# Design review: a minibinder for a gamma-butyrobetaine hydroxylase-like domain

The chemical problem at this site was to cover a patch of nonpolar and aromatic side chains while accommodating the acidic and basic groups around it. The target was a gamma-butyrobetaine hydroxylase-like N-terminal domain-containing protein from Gemmataceae, and the design was a 64-residue helical minibinder. Every structure and binding outcome here was computed, and none was measured.

Target sequence: MATAASPTALRREGDGLRIDWADGASTFTAWRTLRKACPCAACTEDGKKPPDPFRVLTPQEAAAGPPAPTAMRPVGRYAYQIEWNDGHDTGIYPLELLRRLGEMTNSQ

Starting binder: SGILYAALAAIVEEEDDPEEIVRLFRRFNDAAPATDPEIVRDFRLAEELARERGIDFRFKRANQ

Predicted complex (target, then binder):
Amino acid sequence: MATAASPTALRREGDGLRIDWADGASTFTAWRTLRKACPCAACTEDGKKPPDPFRVLTPQEAAAGPPAPTAMRPVGRYAYQIEWNDGHDTGIYPLELLRRLGEMTNSQ
Amino acid sequence: SGILYAALAAIVEEEDDPEEIVRLFRRFNDAAPATDPEIVRDFRLAEELARERGIDFRFKRANQ
């Protein structure tokens, strides 16, 4: 069964992630978009709640600027784990998620 | 939506070593606990696919 095509390159480009794919496609996803789309349990649960402007931020969250990765690590050939400047590091992004996010935000 | 299932199915189809399949399944299970109905559905489908290939794995709900 085929899944998303494999990435051939990942690189930072401006304020986001550029991925070149083995099928010849090239996708771009802003870091802000990737951070909002984090698929981990905590982010999924936060997305089900109204925003809480009185939530107490950790010092790292309070000090963070716009979302930016501090690491990206492959999970086999099936996904990437992304660690973020706000300290969040629990998201594993399947390749299909990365592909769809890039297609939604235009690969040009 | 099927995105998680696509990754889990690729693991079953492409990995030769059952221990690596289990390790990767656990990695995904730990990151995405099964309280979301779409995640639960994808986990169940992946369990059935793995069983058809002789791998008996059960995804756990969060905090079990």

In the starting model, binder helix 1 ran from target Pro94 and its neighbours to target Arg77 and Tyr78. Helix 2 covered target Val75, Ala79 and Ile92, and the following loop reached target Ala41. Each trial was compared with the parent, the best design up to that point, and only swaps that improved on it were carried forward.

## Trial 1: p.Phe28Val

Against the parent, the p.Phe28Val variant was predicted to bind much more weakly. The helix 2 phenylalanine had rested on target Ala79 and Ile92, and the variant could not be placed reliably. Valine was probably too short to fill the ring's space.

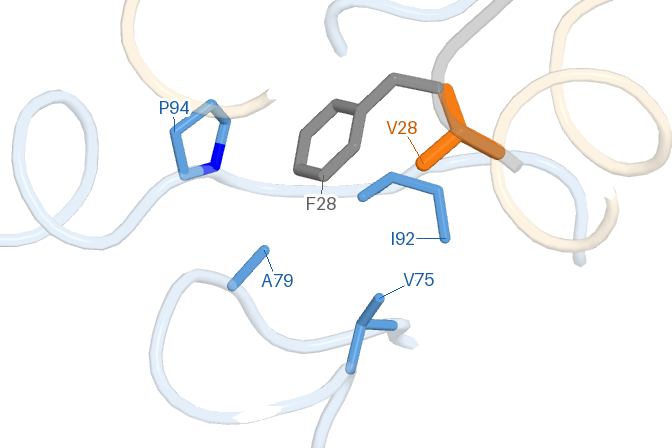
The p.Phe28Val swap, with the old side chain gray, the new one orange, and target Val75, Ala79, Ile92 and Pro94 blue. Only one of the repeated predictions is pictured each time, with dashes for its possible hydrogen bonds; the text follows the consensus of the predictions, so the two can differ.

## Trial 2: p.Ile3Lys

Modelled with the target, p.Ile3Lys appeared to be a far weaker binder. In helix 1, isoleucine had nestled against target Pro94, Glu96, Leu97 and Arg100; lysine gave no dependable binding arrangement. A positive charge may have suited this partly nonpolar surface poorly, despite the nearby glutamate.

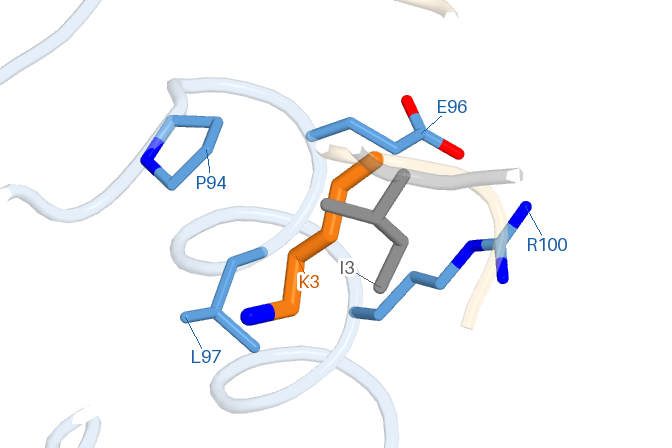
The p.Ile3Lys swap, overlaid on the parent's pose beside target Pro94, Glu96, Leu97 and Arg100.

## Trial 3: p.Leu24Thr, p.Arg27Val and p.Phe28Arg

When p.Leu24Thr, p.Arg27Val and p.Phe28Arg were introduced into helix 2, predicted binding was greatly weakened. The original residues had together covered target Val75, Tyr78, Ala79 and Ile92 and hydrogen-bonded to target Gln81. The variant's position was uncertain, and no single swap could be blamed.

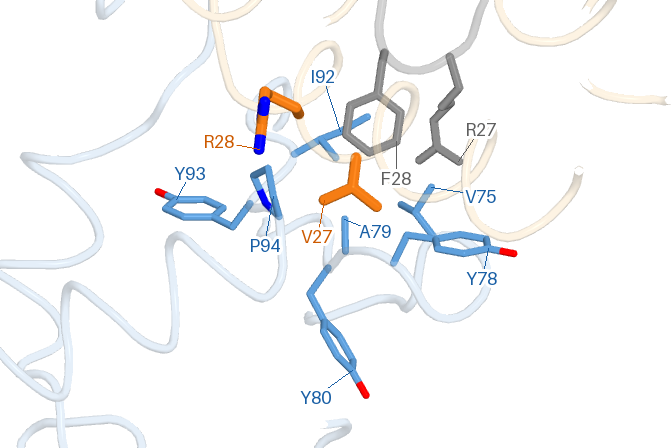
The p.Arg27Val and p.Phe28Arg swaps, overlaid on the parent's pose near target Val75, Tyr78, Ala79 and Ile92.

## Trial 4: p.Ala31Met

Adding p.Ala31Met was predicted to make binding weaker. Methionine kept this helix 2 position's backbone hydrogen bond to target Ala41 and its contact with target Ile92, and also reached target Thr90. However, binder Glu14 lost its packing against target Tyr78, suggesting that the extra bulk shifted the binder.

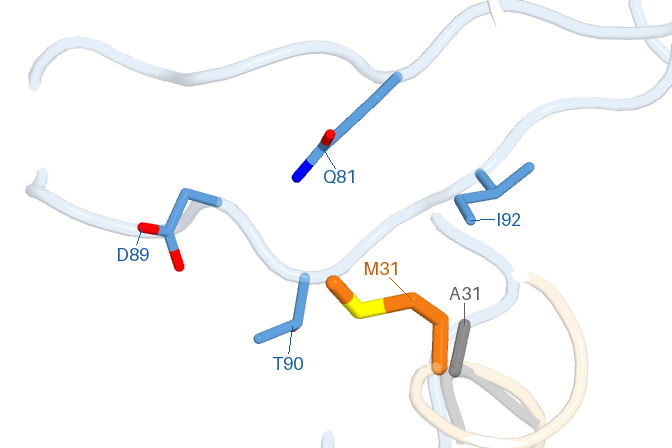
The p.Ala31Met swap near target Gln81, Asp89, Thr90 and Ile92.

## Trial 5: p.Ala6Gln, p.Ala7Val and p.Glu15Phe

Compared with the parent, the variant carrying p.Ala6Gln, p.Ala7Val and p.Glu15Phe had much weaker computed binding. In helix 1, Ala6 had lacked a steady partner, while Ala7 had touched target Pro94. Binder Glu15, in the next loop, had formed a salt bridge with target Arg77 and a hydrogen bond with target Tyr78. No trustworthy complex emerged; crowding or the loss of those polar bonds may have contributed.

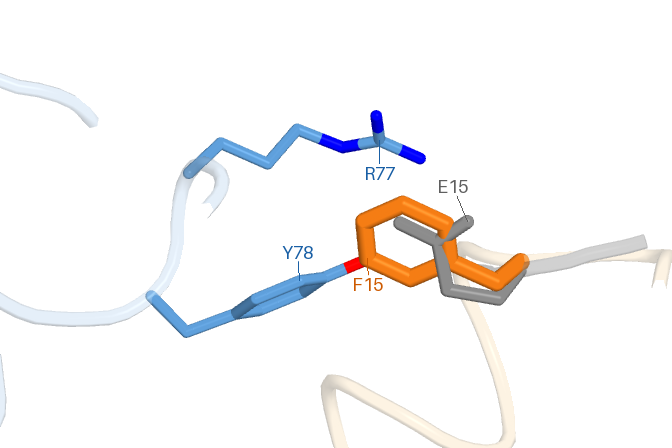
The p.Glu15Phe swap, overlaid on the parent's pose beside target Arg77 and Tyr78.

## Trial 6: p.Ser1Leu

In the model, p.Ser1Leu seemed a far weaker binder. The N-terminal serine had made no lasting target contact, yet the leucine variant had no reliable placement. The contacts did not explain this result.

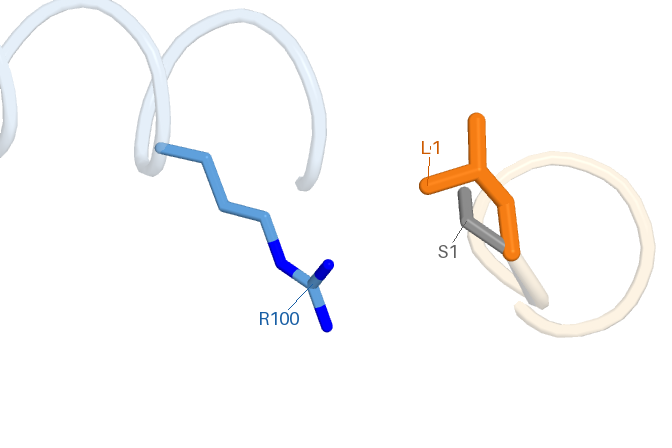
The p.Ser1Leu swap with target Arg100.

## Trial 7: p.Ala31Phe

With p.Ala31Phe in the parent, predicted binding was weakened. The ring lay against target Thr90 and Ile92, but the backbone hydrogen bond to target Ala41 disappeared, as did binder Glu14's contact with target Tyr78. Together with the methionine result, this suggested that position 31 had little room to spare.

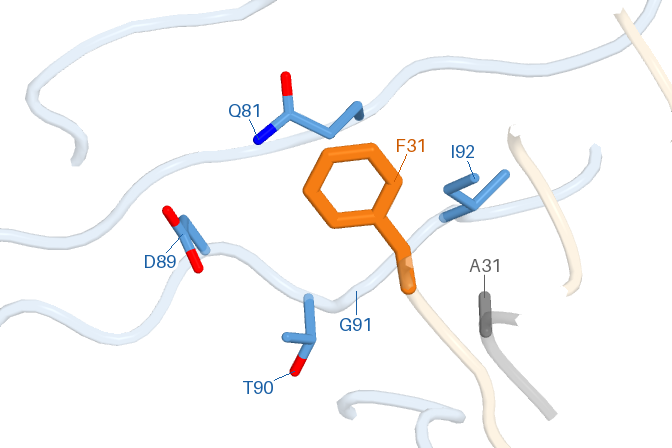
The p.Ala31Phe swap near target Gln81, Thr90 and Ile92.

## Trial 8: p.Thr35Arg

Adding p.Thr35Arg was predicted to tighten binding, and the variant became the parent. In the loop after helix 2, threonine had only grazed target Glu45, and arginine found no steady partner. Longer-range attraction to this acidic region was plausible, but direct contacts did not account for the gain.

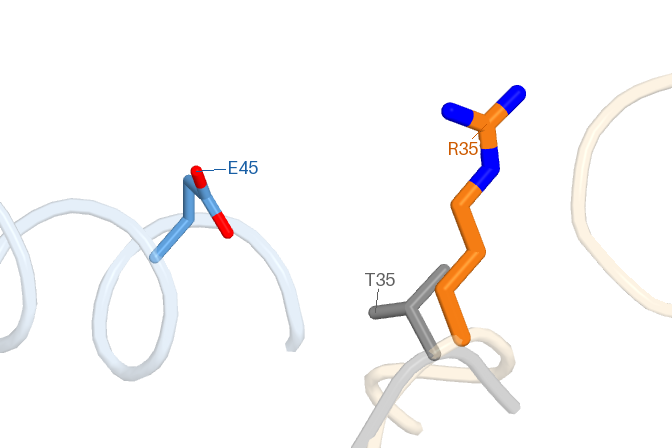
The p.Thr35Arg swap with target Glu45.

## Trial 9: p.Ala6Glu

Relative to the new parent, p.Ala6Glu was predicted to bind more weakly. Alanine had brushed target Glu96, so the swap brought two negative charges together. Repulsion may have displaced the binder: its Glu14, Arg27 and Phe28 lost packing, although its Arg35 and Asp36 gained contacts with target Glu45 and Thr44, respectively.

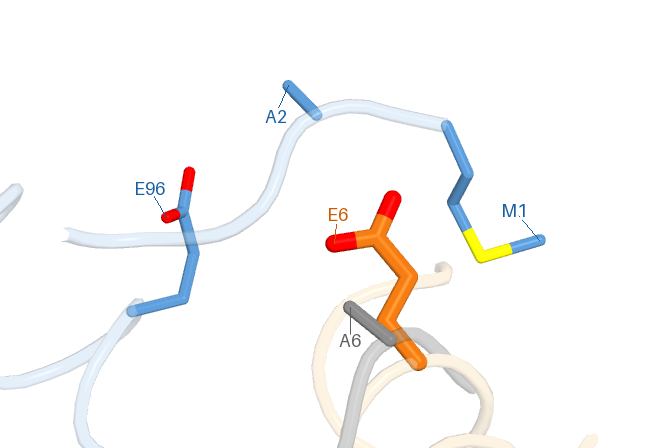
The p.Ala6Glu swap near target Met1, Ala2 and Glu96.

## Trial 10: p.Glu14Gln

Modelled in complex, p.Glu14Gln seemed about as good a binder as the parent, which was retained. Glutamine at this helix 1 position still leaned on target Tyr78 but lost the salt bridge and backbone hydrogen bond to target Arg77. Those bonds apparently added little, as often happens when water competes for polar groups.

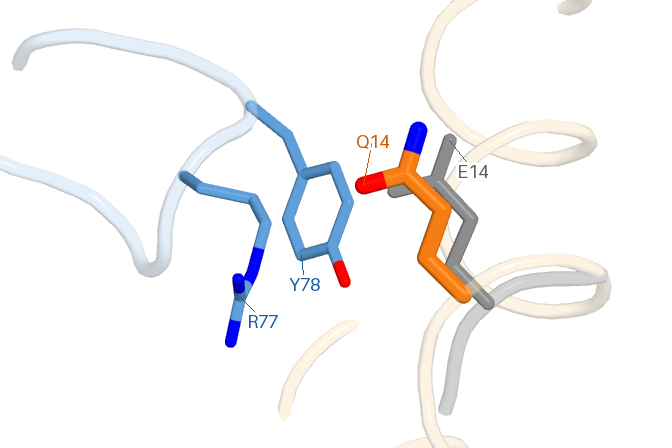
The p.Glu14Gln swap beside target Arg77 and Tyr78.

## Trial 11: p.Asp36Ser

When p.Asp36Ser was introduced, computed binding was weakened. The loop aspartate had formed a salt bridge with target Lys48, whereas serine held no steady contact. Binder Arg27 also left target Ile92, and binder Ala31 lost its backbone bond to target Ala41, so the effect seemed to spread into helix 2.

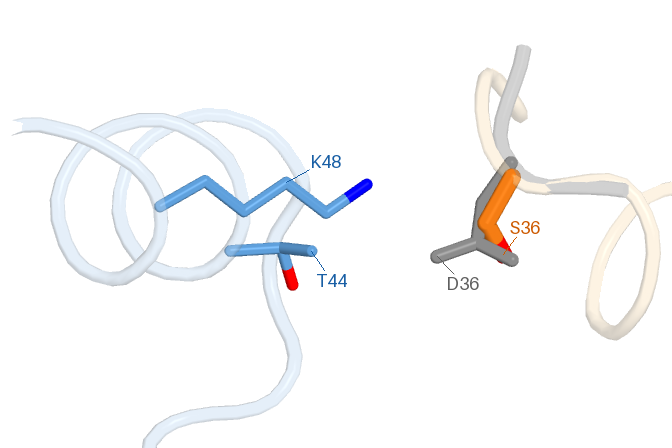
The p.Asp36Ser swap near target Thr44 and Lys48.

## Trial 12: p.Arg27Thr

Adding p.Arg27Thr was predicted to weaken binding. Arginine had stretched across target Val75 and Ile92 and hydrogen-bonded to target Gln81. Threonine only skimmed the nonpolar pair and lost the bond, probably for lack of reach.

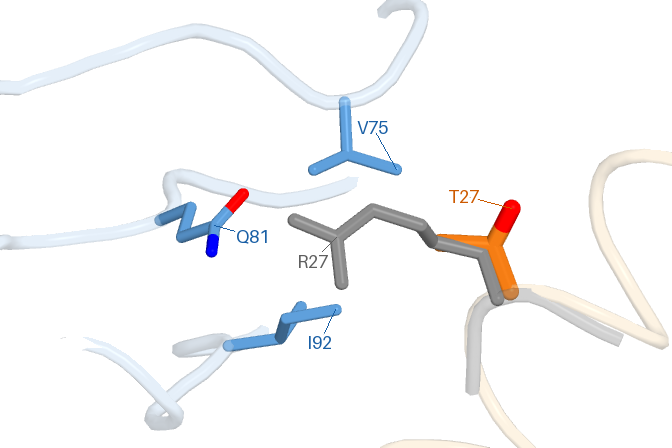
The p.Arg27Thr swap beside target Val75, Gln81 and Ile92.

## Trial 13: p.Ile11Met

Against the parent, p.Ile11Met was predicted to bind far more weakly. Both side chains contacted target Tyr78 from helix 1, but with methionine, binder Ala7 left target Pro94 and binder Glu14 left target Tyr78. Branched isoleucine may have seated the helix better than flexible methionine.

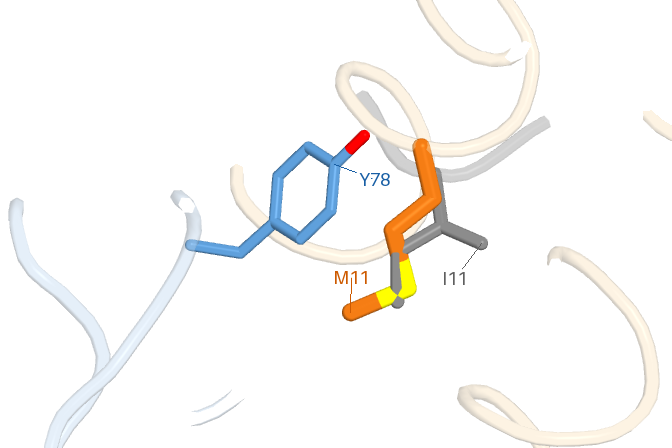
The p.Ile11Met swap beside target Tyr78.

## Trial 14: p.Val12Ile, p.Glu15Asn and p.Arg27Tyr

The modelled variant with p.Val12Ile, p.Glu15Asn and p.Arg27Tyr appeared to be a much weaker binder. Helix 1's Val12 had had no regular target partner, but binder Glu15 and Arg27 had hydrogen-bonded to target Tyr78 and Gln81, respectively. Disturbing those bonds may have mattered, although the variant's placement was uncertain and the swaps were not tested separately.

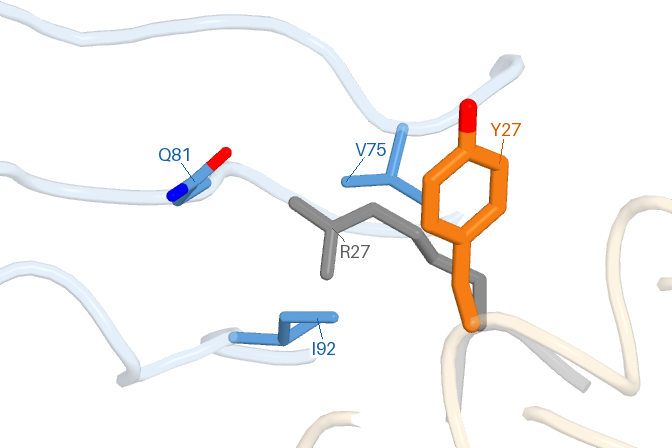
The p.Arg27Tyr swap, overlaid on the parent's pose near target Val75, Gln81 and Ile92.

## Trial 15: p.Ala32Tyr

When p.Ala32Tyr was introduced, predicted binding improved, and the swap was carried forward. Just after helix 2, alanine had scarcely reached target Ala41. Tyrosine lay against target Pro39 and hydrogen-bonded to the backbone of target Ile92. These gains apparently outweighed binder Phe28's lost contact with target Ala79.

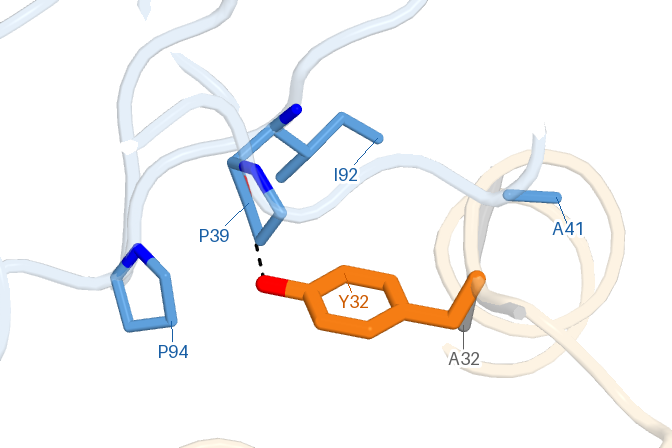
The p.Ala32Tyr swap among target Pro39, Ala41, Ile92 and Pro94.

## Trial 16: p.Leu24Glu, p.Phe28Met and p.Tyr32Ile

Adding p.Leu24Glu, p.Phe28Met and p.Tyr32Ile was predicted to make binding much weaker. The swaps put a charge where leucine had covered target Val75 and Tyr78, removed the ring on target Ile92, and eliminated the new tyrosine. Any of these could explain why no convincing complex formed in the model.

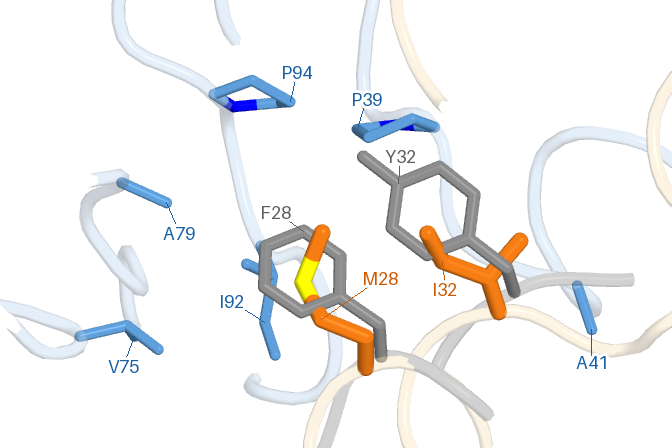
The p.Tyr32Ile and p.Phe28Met swaps, overlaid on the parent's pose near target Pro39, Val75, Ala79 and Ile92.

## Trial 17: p.Asp36Ser, p.Val40Ala and p.Arg61Tyr

Compared with the parent, the variant combining p.Asp36Ser, p.Val40Ala and p.Arg61Tyr was predicted to bind more tightly, and it was kept. Binder positions 40, in helix 3, and 61, near the C terminus, had no steady target contact before or after. The new serine brushed target Asp46 and Gly47, binder Pro33 gained contact with both, and binder Arg35 settled against target Asp46.

Alone, p.Asp36Ser had hurt an earlier parent, but here the aspartate was already only grazing target Lys48, so its loss may have cost less. The gain could not be assigned to any one swap.

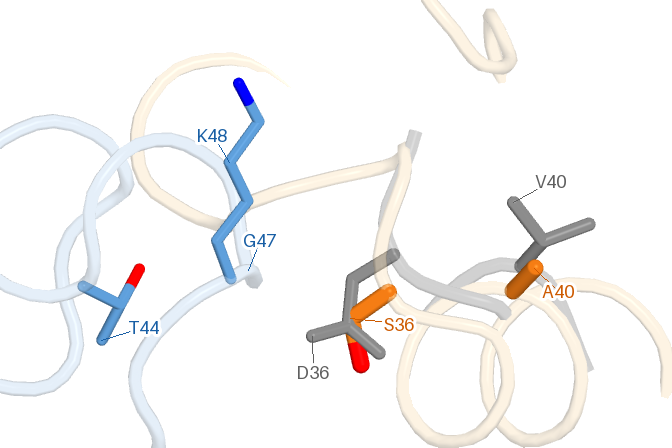
The p.Asp36Ser and p.Val40Ala swaps with target Thr44, Gly47 and Lys48.

## The resulting design

The best design carried p.Ala32Tyr, p.Thr35Arg, p.Asp36Ser, p.Val40Ala and p.Arg61Tyr. Its predicted binding was far better than the starting design's, and its confidently modelled interface included a salt bridge between binder Arg35 and target Asp46.

Final binder: SGILYAALAAIVEEEDDPEEIVRLFRRFNDAYPARSPEIARDFRLAEELARERGIDFRFKYANQ

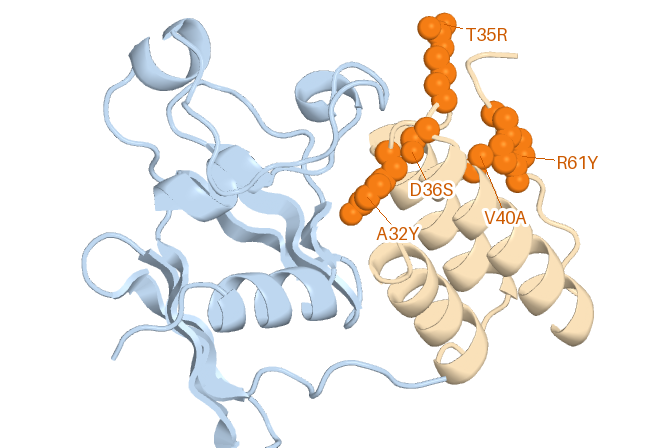
The whole final complex, with the target pale blue, the binder pale orange, and side chains changed from the start as orange spheres.

## What the predictions favored

The predictions favored well-fitted nonpolar side chains on the binder: Ile3 against target Pro94 and Leu97, Ile11 against target Tyr78, and Phe28 against target Ile92. They also preferred a long hydrogen-bond donor at binder position 27, small alanine at 31, tyrosine's ring and hydroxyl at 32, and arginine at 35 near the target's acidic loop. Binder Ala7, Glu15 and Leu24 sat in the interface but were changed only in combinations, so their individual needs remained open. Binder Glu14's charge appeared dispensable, and serine at 36 was favored only alongside other swaps.

On the binder, the predictions argued against lysine at 3, an acid at 6, methionine at 11, short replacements at 27 or 28, bulk at 31 and, for unexplained reasons, leucine at 1.